# A nanobody against Hyphomicrobiales shikimate dehydrogenase

The target was shikimate dehydrogenase (NADP(+)) from Hyphomicrobiales.

Target sequence: MTDPNTLYGLIGHPVGHVRSPAIFNAHLEANELPGRMVVFDYKPEALAVALDAFRQMQNLKGLFVTMPHKQTIASLLDGLTDMAAVAGAVNVVRRTSDGQLIGGQLDGPGFVTAMIAGGNHPGGKRSFIAGAGGVSAGICSALADSNVRSIMISNRSLERGRDLRNRLQKAFPATEFAVTDAQPDETIDILINATSVGINPGDPLPISLDGIRQGIFVGDVVNLPKGTPFIAKARDLNCKVQSGDAMFRPQIQLALDFFRSA

Starting nanobody, numbered sequentially along the chain: QVQLQESGGGLVQPGGSLRLSCAASGFTIGTNEMSWVRQAPGEGREWVSSILPNPGVTYYDDSVKGRFTIARDNVKNTLYLLMDSLKSDDTAVYYCTTRVRGPNGFNSRQVWGQGTQVTVSS

Computed backbone of the complex, before any changes:
């Protein structure tokens, strides 16, 4: 039996409009699990002090981490999962029973969990991913965990793309990783925008759809109420689409599993 | 120690059937996604099939769909691949694989079996 005073947190700044705690708490209630997630609003300059206090807080099990702390928190923690280390970013923290803080990254696993739940298992597939930031690193790691055949990374900075490829290749030696400045062709089975391109009206498509086969999987981490032009065009090509909001729901259970890991 | 051991491969004629087994030790098979992956000579690894943790939704590569069946026996802690209507293109070394968490519960590594040879020839 877990302690009914079990505490979870979300740390960020500002946090007045975050919805994650309410959704996490509803999930705990629906599954008859004890505890409650609350919000911790800390400015960046106070982050280290907050983490020292959390190490001592005996009933704290874990934290979500949001803007602006995802990158800076990584150097202040006691350890990182391989995915968080590759990503250079953290969105969850587990407090161990002896008070150590371990960072994880679940955006990628959340995206790929949703992808699989929608019937699109990545096993054996050839992937093309735009972006070399933390979300891209997480998605690439999660695809490799699901036995994807290959991942081509497209990024405006080839240097940042190669840096990500090198870190991924060390972590996942059985998966083929490459960097490209080309657009996807008909061999690609999985196409994912992991950049912010598409947030603003008038943005170009993040990836050309001219050379792809119809019916492939197309995902976008950008989340707009009416959808993005990238997703809309992919849908017109009869692709299996996934918008950016899909990765959030799976992260609730993934985070709970991470927080409660032995 | 986590280990995976494949067996059941062999020489079979086109149209024949085989059942591959993968005995798992050091973890409970129903708690992990389990996969079959194959590798023909001179080629890269090719994903064949996966089974998710309980309740065990299954997925197949298009080239084997309808011919192969992945299954597990949680009592025997064993993964199976039932292969029917075998073709020469199915000739490969077949591996079972999974990711396991380390003792601290938050890092993981891929574990592979040693493989079992399937040869389909007339």
């Amino acid at each position: 039996m877990t302690d009914p005073n079990t505490l979870y947190g979300l740390i960020g700044h500002p946090v007045g409009h975050v919805r994650s705690p309410a959704i996490f708490n509803a999930h705990l209630e629906a599954n008859e699990l004890p505890g409650r997630m609350v919000v911790f609003d800390y400015k960046p300059e106070a982050l280290a002090v907050a983490l020292d206090a959390f190490r001592q807080m005996q009933n704290l099990k874990g934290l979500f981490v949001t803007m602006p702390h995802k990158q800076t928190i990584a150097s202040l923690l006691d350890g990182l999962t391989d995915m968080a280390a590759v990503a250079g970013a953290v969105n969850v923290v587990r407090r161990t029973s002896d008070g150590q803080l371990i960072g994880g990254q679940l955006d990628g696993p959340g995206f790929v969990t949703a992808m699989i739940a929608g019937g699109n298992h990545p096993g054996g597939k050839r992937s093309f991913i735009a972006g070399a930031g933390g979300v891209s690193a997480g998605i690439c790691s999660a695809l490799a965990d699901s036995n994807v055949r290959s991942i081509m990374i497209s990024n405006r900075s080839l240097e940042r793309g190669r840096d990500l490829r090198n870190r991924l290749q060390k972590a996942f030696p059985a998966t083929e990783f490459a960097v490209t400045d080309a657009q996807p062709d008909e061999t690609i089975d999985i196409l994912i925008n992991a950049t912010s391109v598409g947030i603003n009206p008038g943005d170009p498509l993040p990836i050309s759809l001219d050379g792809i086969r119809q019916g492939i999987f197309v995902g976008d981490v950008v989340n707009l109420p009416k959808g993005t032009p990238f997703i809309a065009k992919a849908r017109d090509l009869n692709c299996k689409v996934q918008s950016g909001d899909a990765m959030f729901r799976p992260q609730i259970q993934l985070a709970l599993d991470f927080f409660r890991s032995a | 120690q986590v280990q995976l051991q494949e067996s059941g491969g062999g020489l079979v004629q086109p149209g024949g059937s085989l059942r591959l087994s993968c005995a798992a030790s050091g973890f409970t098979i129903g708690t992990n996604e389990m996969s079959w992956v194959r590798q023909a000579p001179g080629e890269g690894r090719e994903w064949v099939s996966s089974i998710l943790p309980n309740p065990g939704v299954t997925y197949y590569d298009d080239s084997v769909k309808g011919r192969f069946t992945i299954a597990r026996d949680n009592v025997k802690n064993t993964l199976y691949l039932l292969m029917d209507s075998l073709k020469s293109d199915d000739t490969a070394v077949y591996y079972c694989t999974t990711r396991v968490r380390g003792p601290n519960g938050f890092n993981s590594r891929q574990v592979w079996g040693q493989g079992t040879q399937v040869t389909v020839s007339s």

Every structure and effect described here came from computational prediction, not measurement.

## CDR1 and the middle of CDR3

The first step swapped the binder's glutamate 33 to alanine in CDR1 and serine 108 to threonine in CDR3, which strongly disfavored predicted binding. Glu33 had hydrogen-bonded to target His121, whereas Ser108 had no regular partner. The variant could not be placed reliably on the target. Alanine's side chain cannot hydrogen-bond, making it the likelier culprit, though neither swap was tested alone. The starting design remained the template, the best design so far.

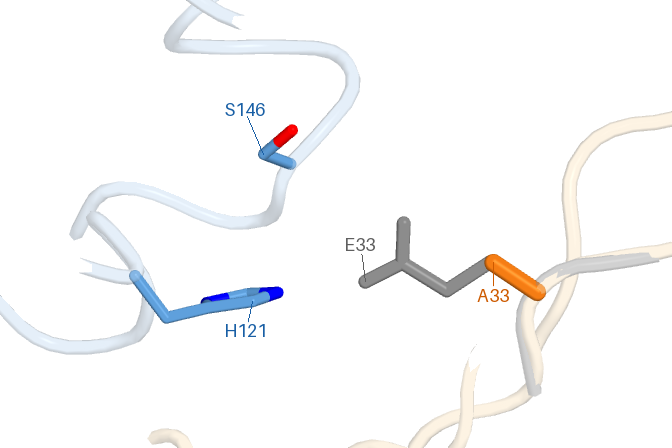
Glutamate 33 to alanine, laid onto the template's pose near target His121 and Ser146, with the old side chain gray, the new one orange and target residues blue. In every panel, a dashed line is a polar contact in that particular model; some don't hold up in repeat predictions, and the text doesn't count them.

Carrying glutamate 33 to aspartate, glycine 105 to phenylalanine and serine 108 to tyrosine, the binder was severely impaired in predicted binding. Again, no dependable pose emerged. Aspartate kept the charge but may have been too short to reach target His121. The two new rings could also have crowded CDR3, where Gly105 had only grazed target Ser261.

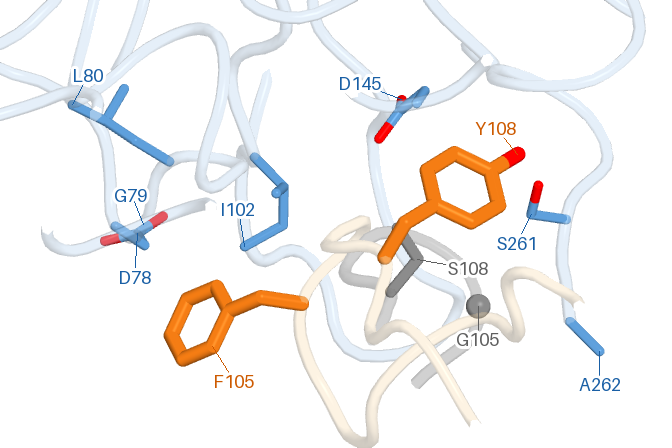
Glycine 105 to phenylalanine and serine 108 to tyrosine, laid onto the template's pose with target Leu80, Ile102, Asp145 and Ser261.

On its own, serine 108 to arginine boosted predicted binding and entered the template. Neither side chain held a steady contact, so the contacts did not explain the gain. Longer-range attraction to the target's acidic residues was one possibility.

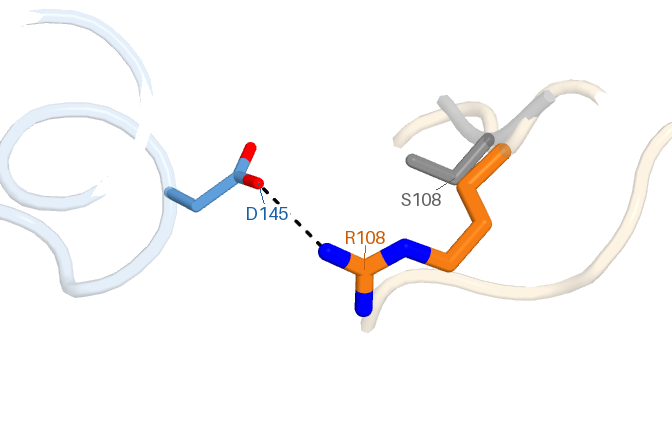
Serine 108 to arginine, with target Asp145.

## The CDR2 face and the CDR3 contacts

The next variant combined serine 50 to threonine, tyrosine 59 to leucine and arginine 99 to lysine, and was predicted to bind far less tightly than the template. In CDR2, Ser50 had rested against target His121, while Tyr59 lay across target Ile116, Gly119 and His121 and hydrogen-bonded to the Ile116 backbone. In CDR3, Arg99 had formed a salt bridge with target Asp145. Leucine offers neither tyrosine's flat ring nor its hydroxyl, a plausible cost, but three swaps and an uncertain pose left the cause open.

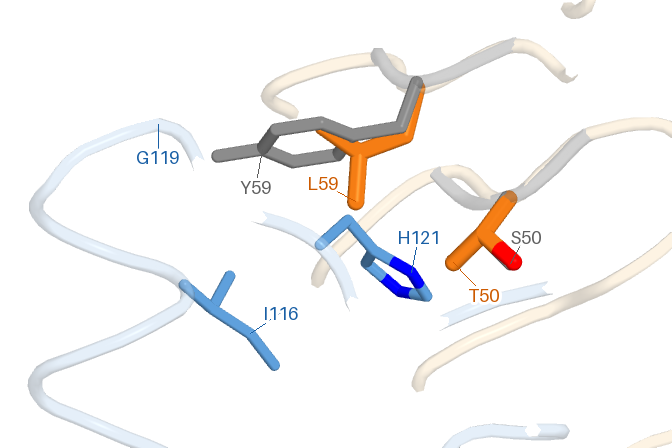
Tyrosine 59 to leucine and serine 50 to threonine, laid onto the template's pose beside target Ile116, Gly119 and His121.

Swapping asparagine 54 to glycine in CDR2 and phenylalanine 106 to tyrosine in CDR3 favored modelled binding, and both were kept. Position 54 had no lasting contact either way. Phe106 had leaned on target Leu80 and Ile102, and Tyr106 kept both while adding Thr81. A ring with a polar tip may suit this partly hydrophobic patch, although glycine's backbone freedom could also have helped.

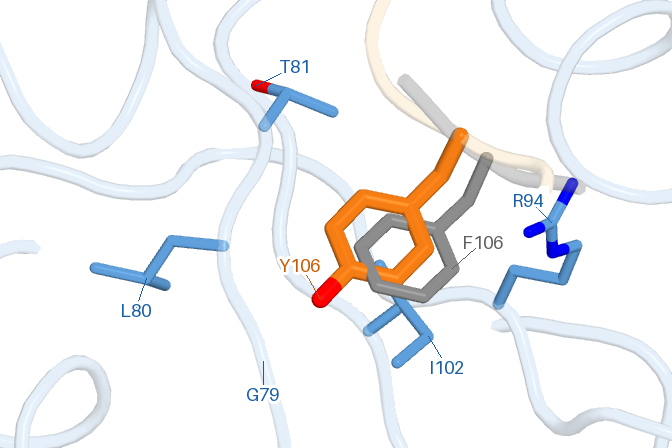
Phenylalanine 106 to tyrosine, with target Leu80, Thr81 and Ile102.

With serine 35 to tyrosine, leucine 52 to methionine and asparagine 107 to glutamine, one in each CDR, the binder's computed binding was greatly impaired. Ser35 had hydrogen-bonded to target Asn147; the much larger Tyr35 pressed against target Ser146 and Asn147 and bonded to the Asp145 backbone. Leu52 had touched target Ile116, but Met52 only brushed His121.

Asn107 had bonded to both the backbone and side chain of target Asp82, whereas the longer Gln107 bonded to the target's Leu80 backbone. Binder Arg99 gained a salt bridge to target Asp82, and binder Tyr59 lost target Gly119. Such scattered changes suggested that the nanobody had shifted into a poorer fit.

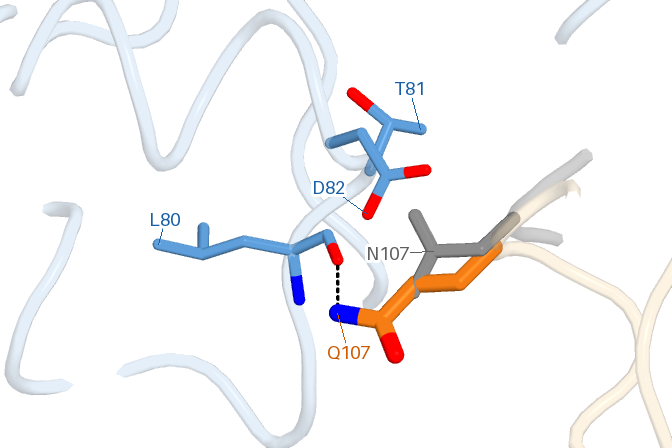
Asparagine 107 to glutamine, with target Leu80, Thr81 and Asp82.

## Across the three loops

Asparagine 32 to tyrosine in CDR1 did not appreciably alter predicted binding and was not kept. Neither residue engaged the target consistently, so the ring apparently had nothing to settle against.

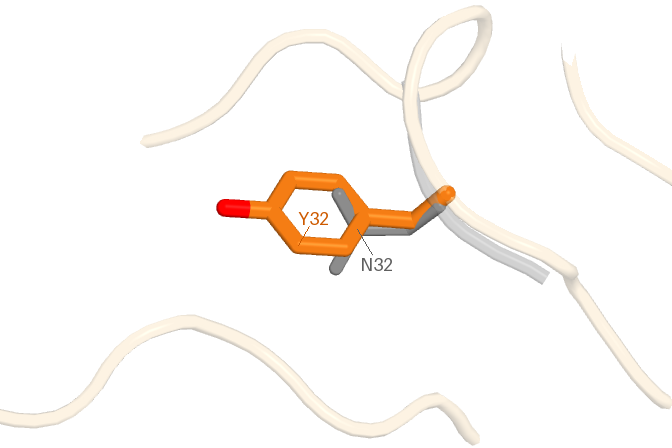
Asparagine 32 to tyrosine, with no target residue close enough to draw.

The variant with leucine 52 to methionine, threonine 58 to alanine and glycine 102 to leucine was expected to bind more tightly than the template, and replaced it. This time Met52 preserved the contact with target Ile116, so flexible, hydrophobic methionine was evidently tolerated. Positions 58 in CDR2 and 102 in CDR3 had no steady partners before or after, but binder Glu33 gained a hydrogen bond to target Ser146. The benefit may have been indirect, and no single swap could claim it.

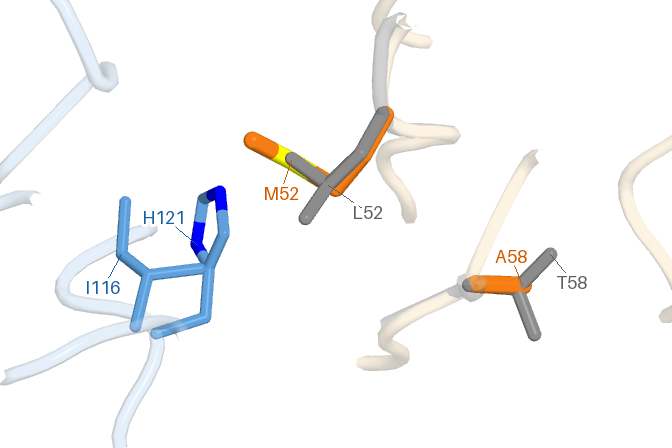
Leucine 52 to methionine and threonine 58 to alanine, with target Ile116 and His121.

Arginine 99 to valine and glutamine 110 to threonine, both in CDR3, had a roughly neutral influence on predicted binding and were left behind. Val99 still touched target Asp145 but lost the salt bridge and the contact with target Phe172. Thr110 gave up a glancing contact with target Asn147. Meanwhile, binder Ser50 met target His121, and the binder's Gly105 backbone bonded to target Ser261. Either these gains compensated, or the salt bridge was worth little, as is common for exposed ones.

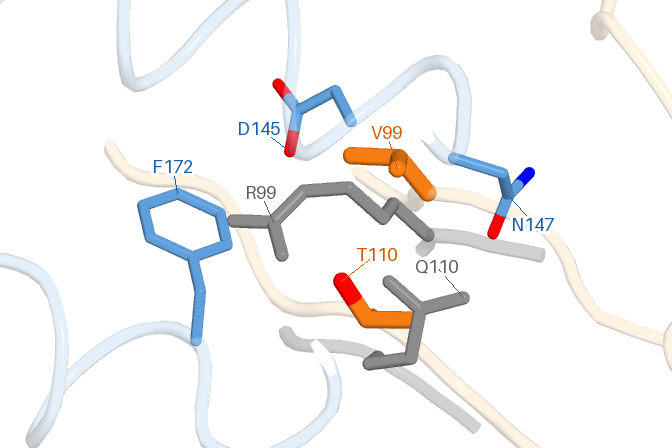
Arginine 99 to valine and glutamine 110 to threonine, with target Asp145, Asn147 and Phe172.

Carrying threonine 31 to lysine, the binder was essentially unchanged in modelled binding. This CDR1 position made no persistent contact with or without the charge, and the template kept threonine.

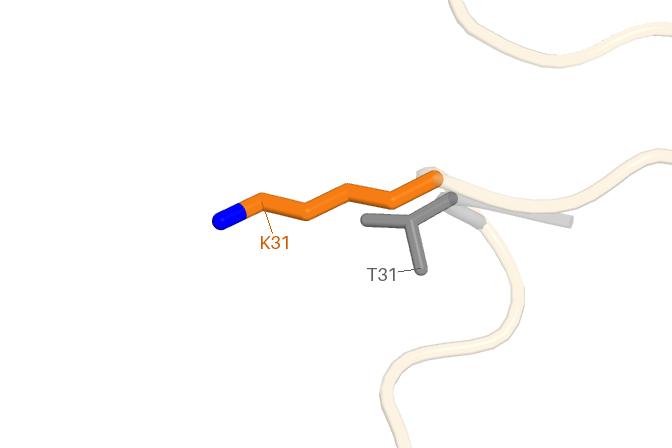
Threonine 31 to lysine, with no target residue within drawing distance.

## Along CDR3

Asparagine 107 to lysine with glutamine 110 to threonine reduced predicted binding. Asn107 had nestled against target Thr81 and Asp82 and bonded to the Asp82 backbone. Lysine merely skimmed target Leu80 and Asp82, despite complementing the aspartate's charge. Thr110 again lost its faint touch on target Asn147. Since that swap had also appeared in a neutral step, losing asparagine's compact amide seemed the likelier cause.

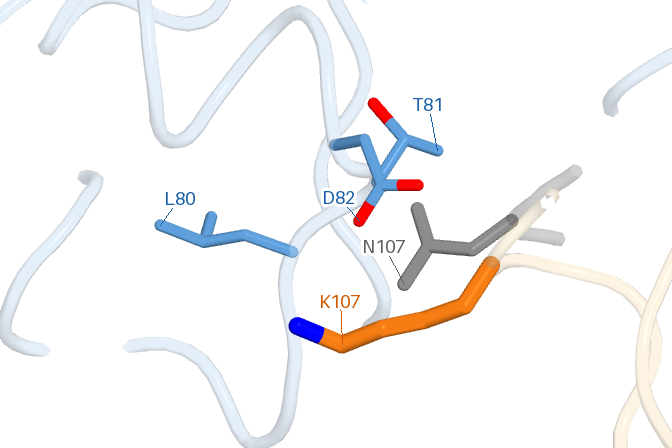
Asparagine 107 to lysine, with target Leu80, Thr81 and Asp82.

The variant with asparagine 104 to valine and glycine 105 to tryptophan was computed to bind less tightly than the template. Val104 lost a marginal contact with target Arg94. Trp105 spread over target Arg94, Phe258 and Ser261 and hydrogen-bonded to the serine, but glycine's backbone bond to Arg94 disappeared. The loop may have needed glycine's flexibility more than the extra surface, though valine could have contributed to the loss.

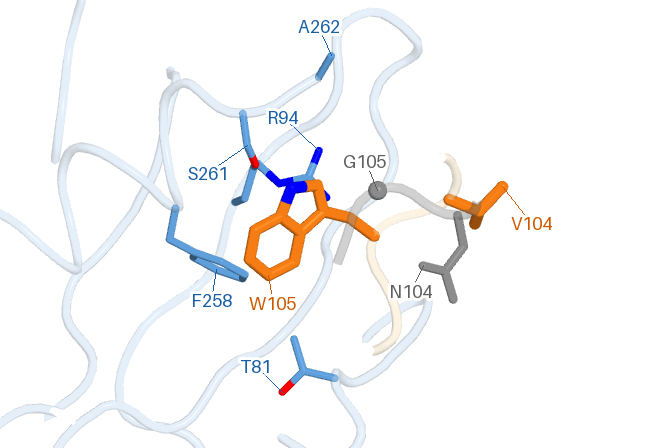
Glycine 105 to tryptophan and asparagine 104 to valine, with target Arg94, Phe258 and Ser261.

Swapping threonine 97 to asparagine and arginine 109 to valine favored predicted binding, giving a new template. Thr97 had scarcely reached target Asn147, whereas Asn97 hydrogen-bonded to it, as two amides readily do. Position 109 had no stable contact in either form. Binder Val37 and Ser50 gained contacts with target Asn147 and His121 respectively, and binder Arg101 bonded to the target's Arg260 backbone, while binder Arg99 lost target Phe172. The amide pairing was an attractive explanation, but this step did not isolate it.

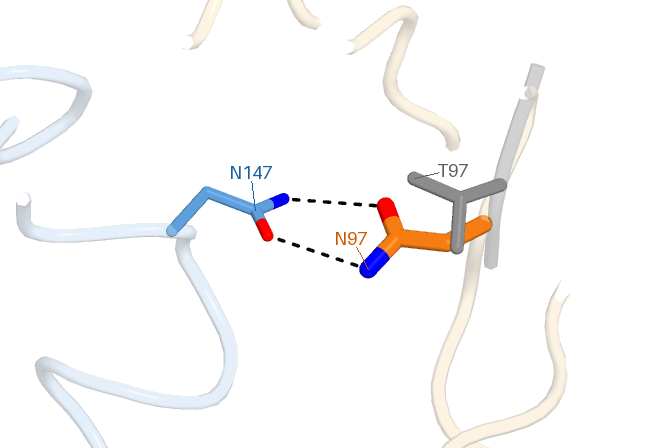
Threonine 97 to asparagine, with target Asn147.

With arginine 101 to tryptophan and asparagine 107 to tyrosine, the binder was impaired in predicted binding. Trp101 lay against target Thr81 and Phe258, removing a positive charge from beside target Arg94 but sacrificing the bond to the target's Arg260 backbone. Tyr107 lost both hydrogen bonds to target Asp82, and its neighbor Tyr106 came away from target Leu80 and Thr81. The added bulk probably displaced this stretch of loop.

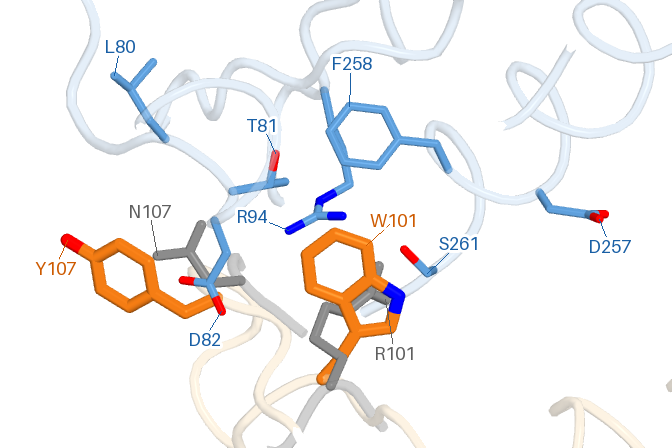
Arginine 101 to tryptophan and asparagine 107 to tyrosine, with target Thr81, Asp82, Arg94 and Phe258.

## The whole interface

The best design carried Met52, Gly54, Ala58, Asn97, Leu102, Tyr106, Arg108 and Val109. It was predicted to bind far better than the starting nanobody, with a confidently modelled interface.

Final sequence: QVQLQESGGGLVQPGGSLRLSCAASGFTIGTNEMSWVRQAPGEGREWVSSIMPGPGVAYYDDSVKGRFTIARDNVKNTLYLLMDSLKSDDTAVYYCNTRVRLPNGYNRVQVWGQGTQVTVSS

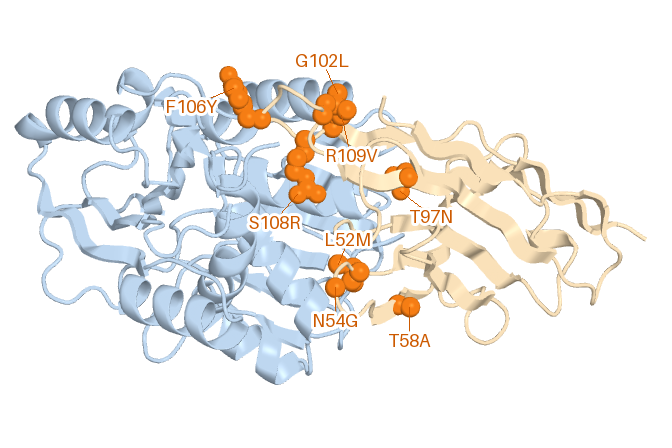
The final complex, with the target pale blue, the binder pale orange and side chains that differ from the start as orange spheres.

The predictions favored a binder that covered target Ile116 and His121 with aromatic Tyr59, a hydrophobic residue at 52 and small Ser50, while Glu33 reached target His121 and Ser146. Around target Asn147, they favored compact hydrogen-bonding side chains at binder positions 35 and 97, backed by framework Val37 and Trp47. In CDR3, they favored tyrosine at 106 against target Leu80, Thr81 and Ile102, asparagine at 107 against target Asp82, and arginine at 108 despite its lack of a fixed partner.

The swaps tried at binder positions 31 and 32 offered nothing, and the Arg99 salt bridge looked negotiable. The predictions argued against shortening Glu33, replacing Tyr59 or Asn107, and putting large rings at 35, 101 or 105, although each of those warnings came from swaps made in combination.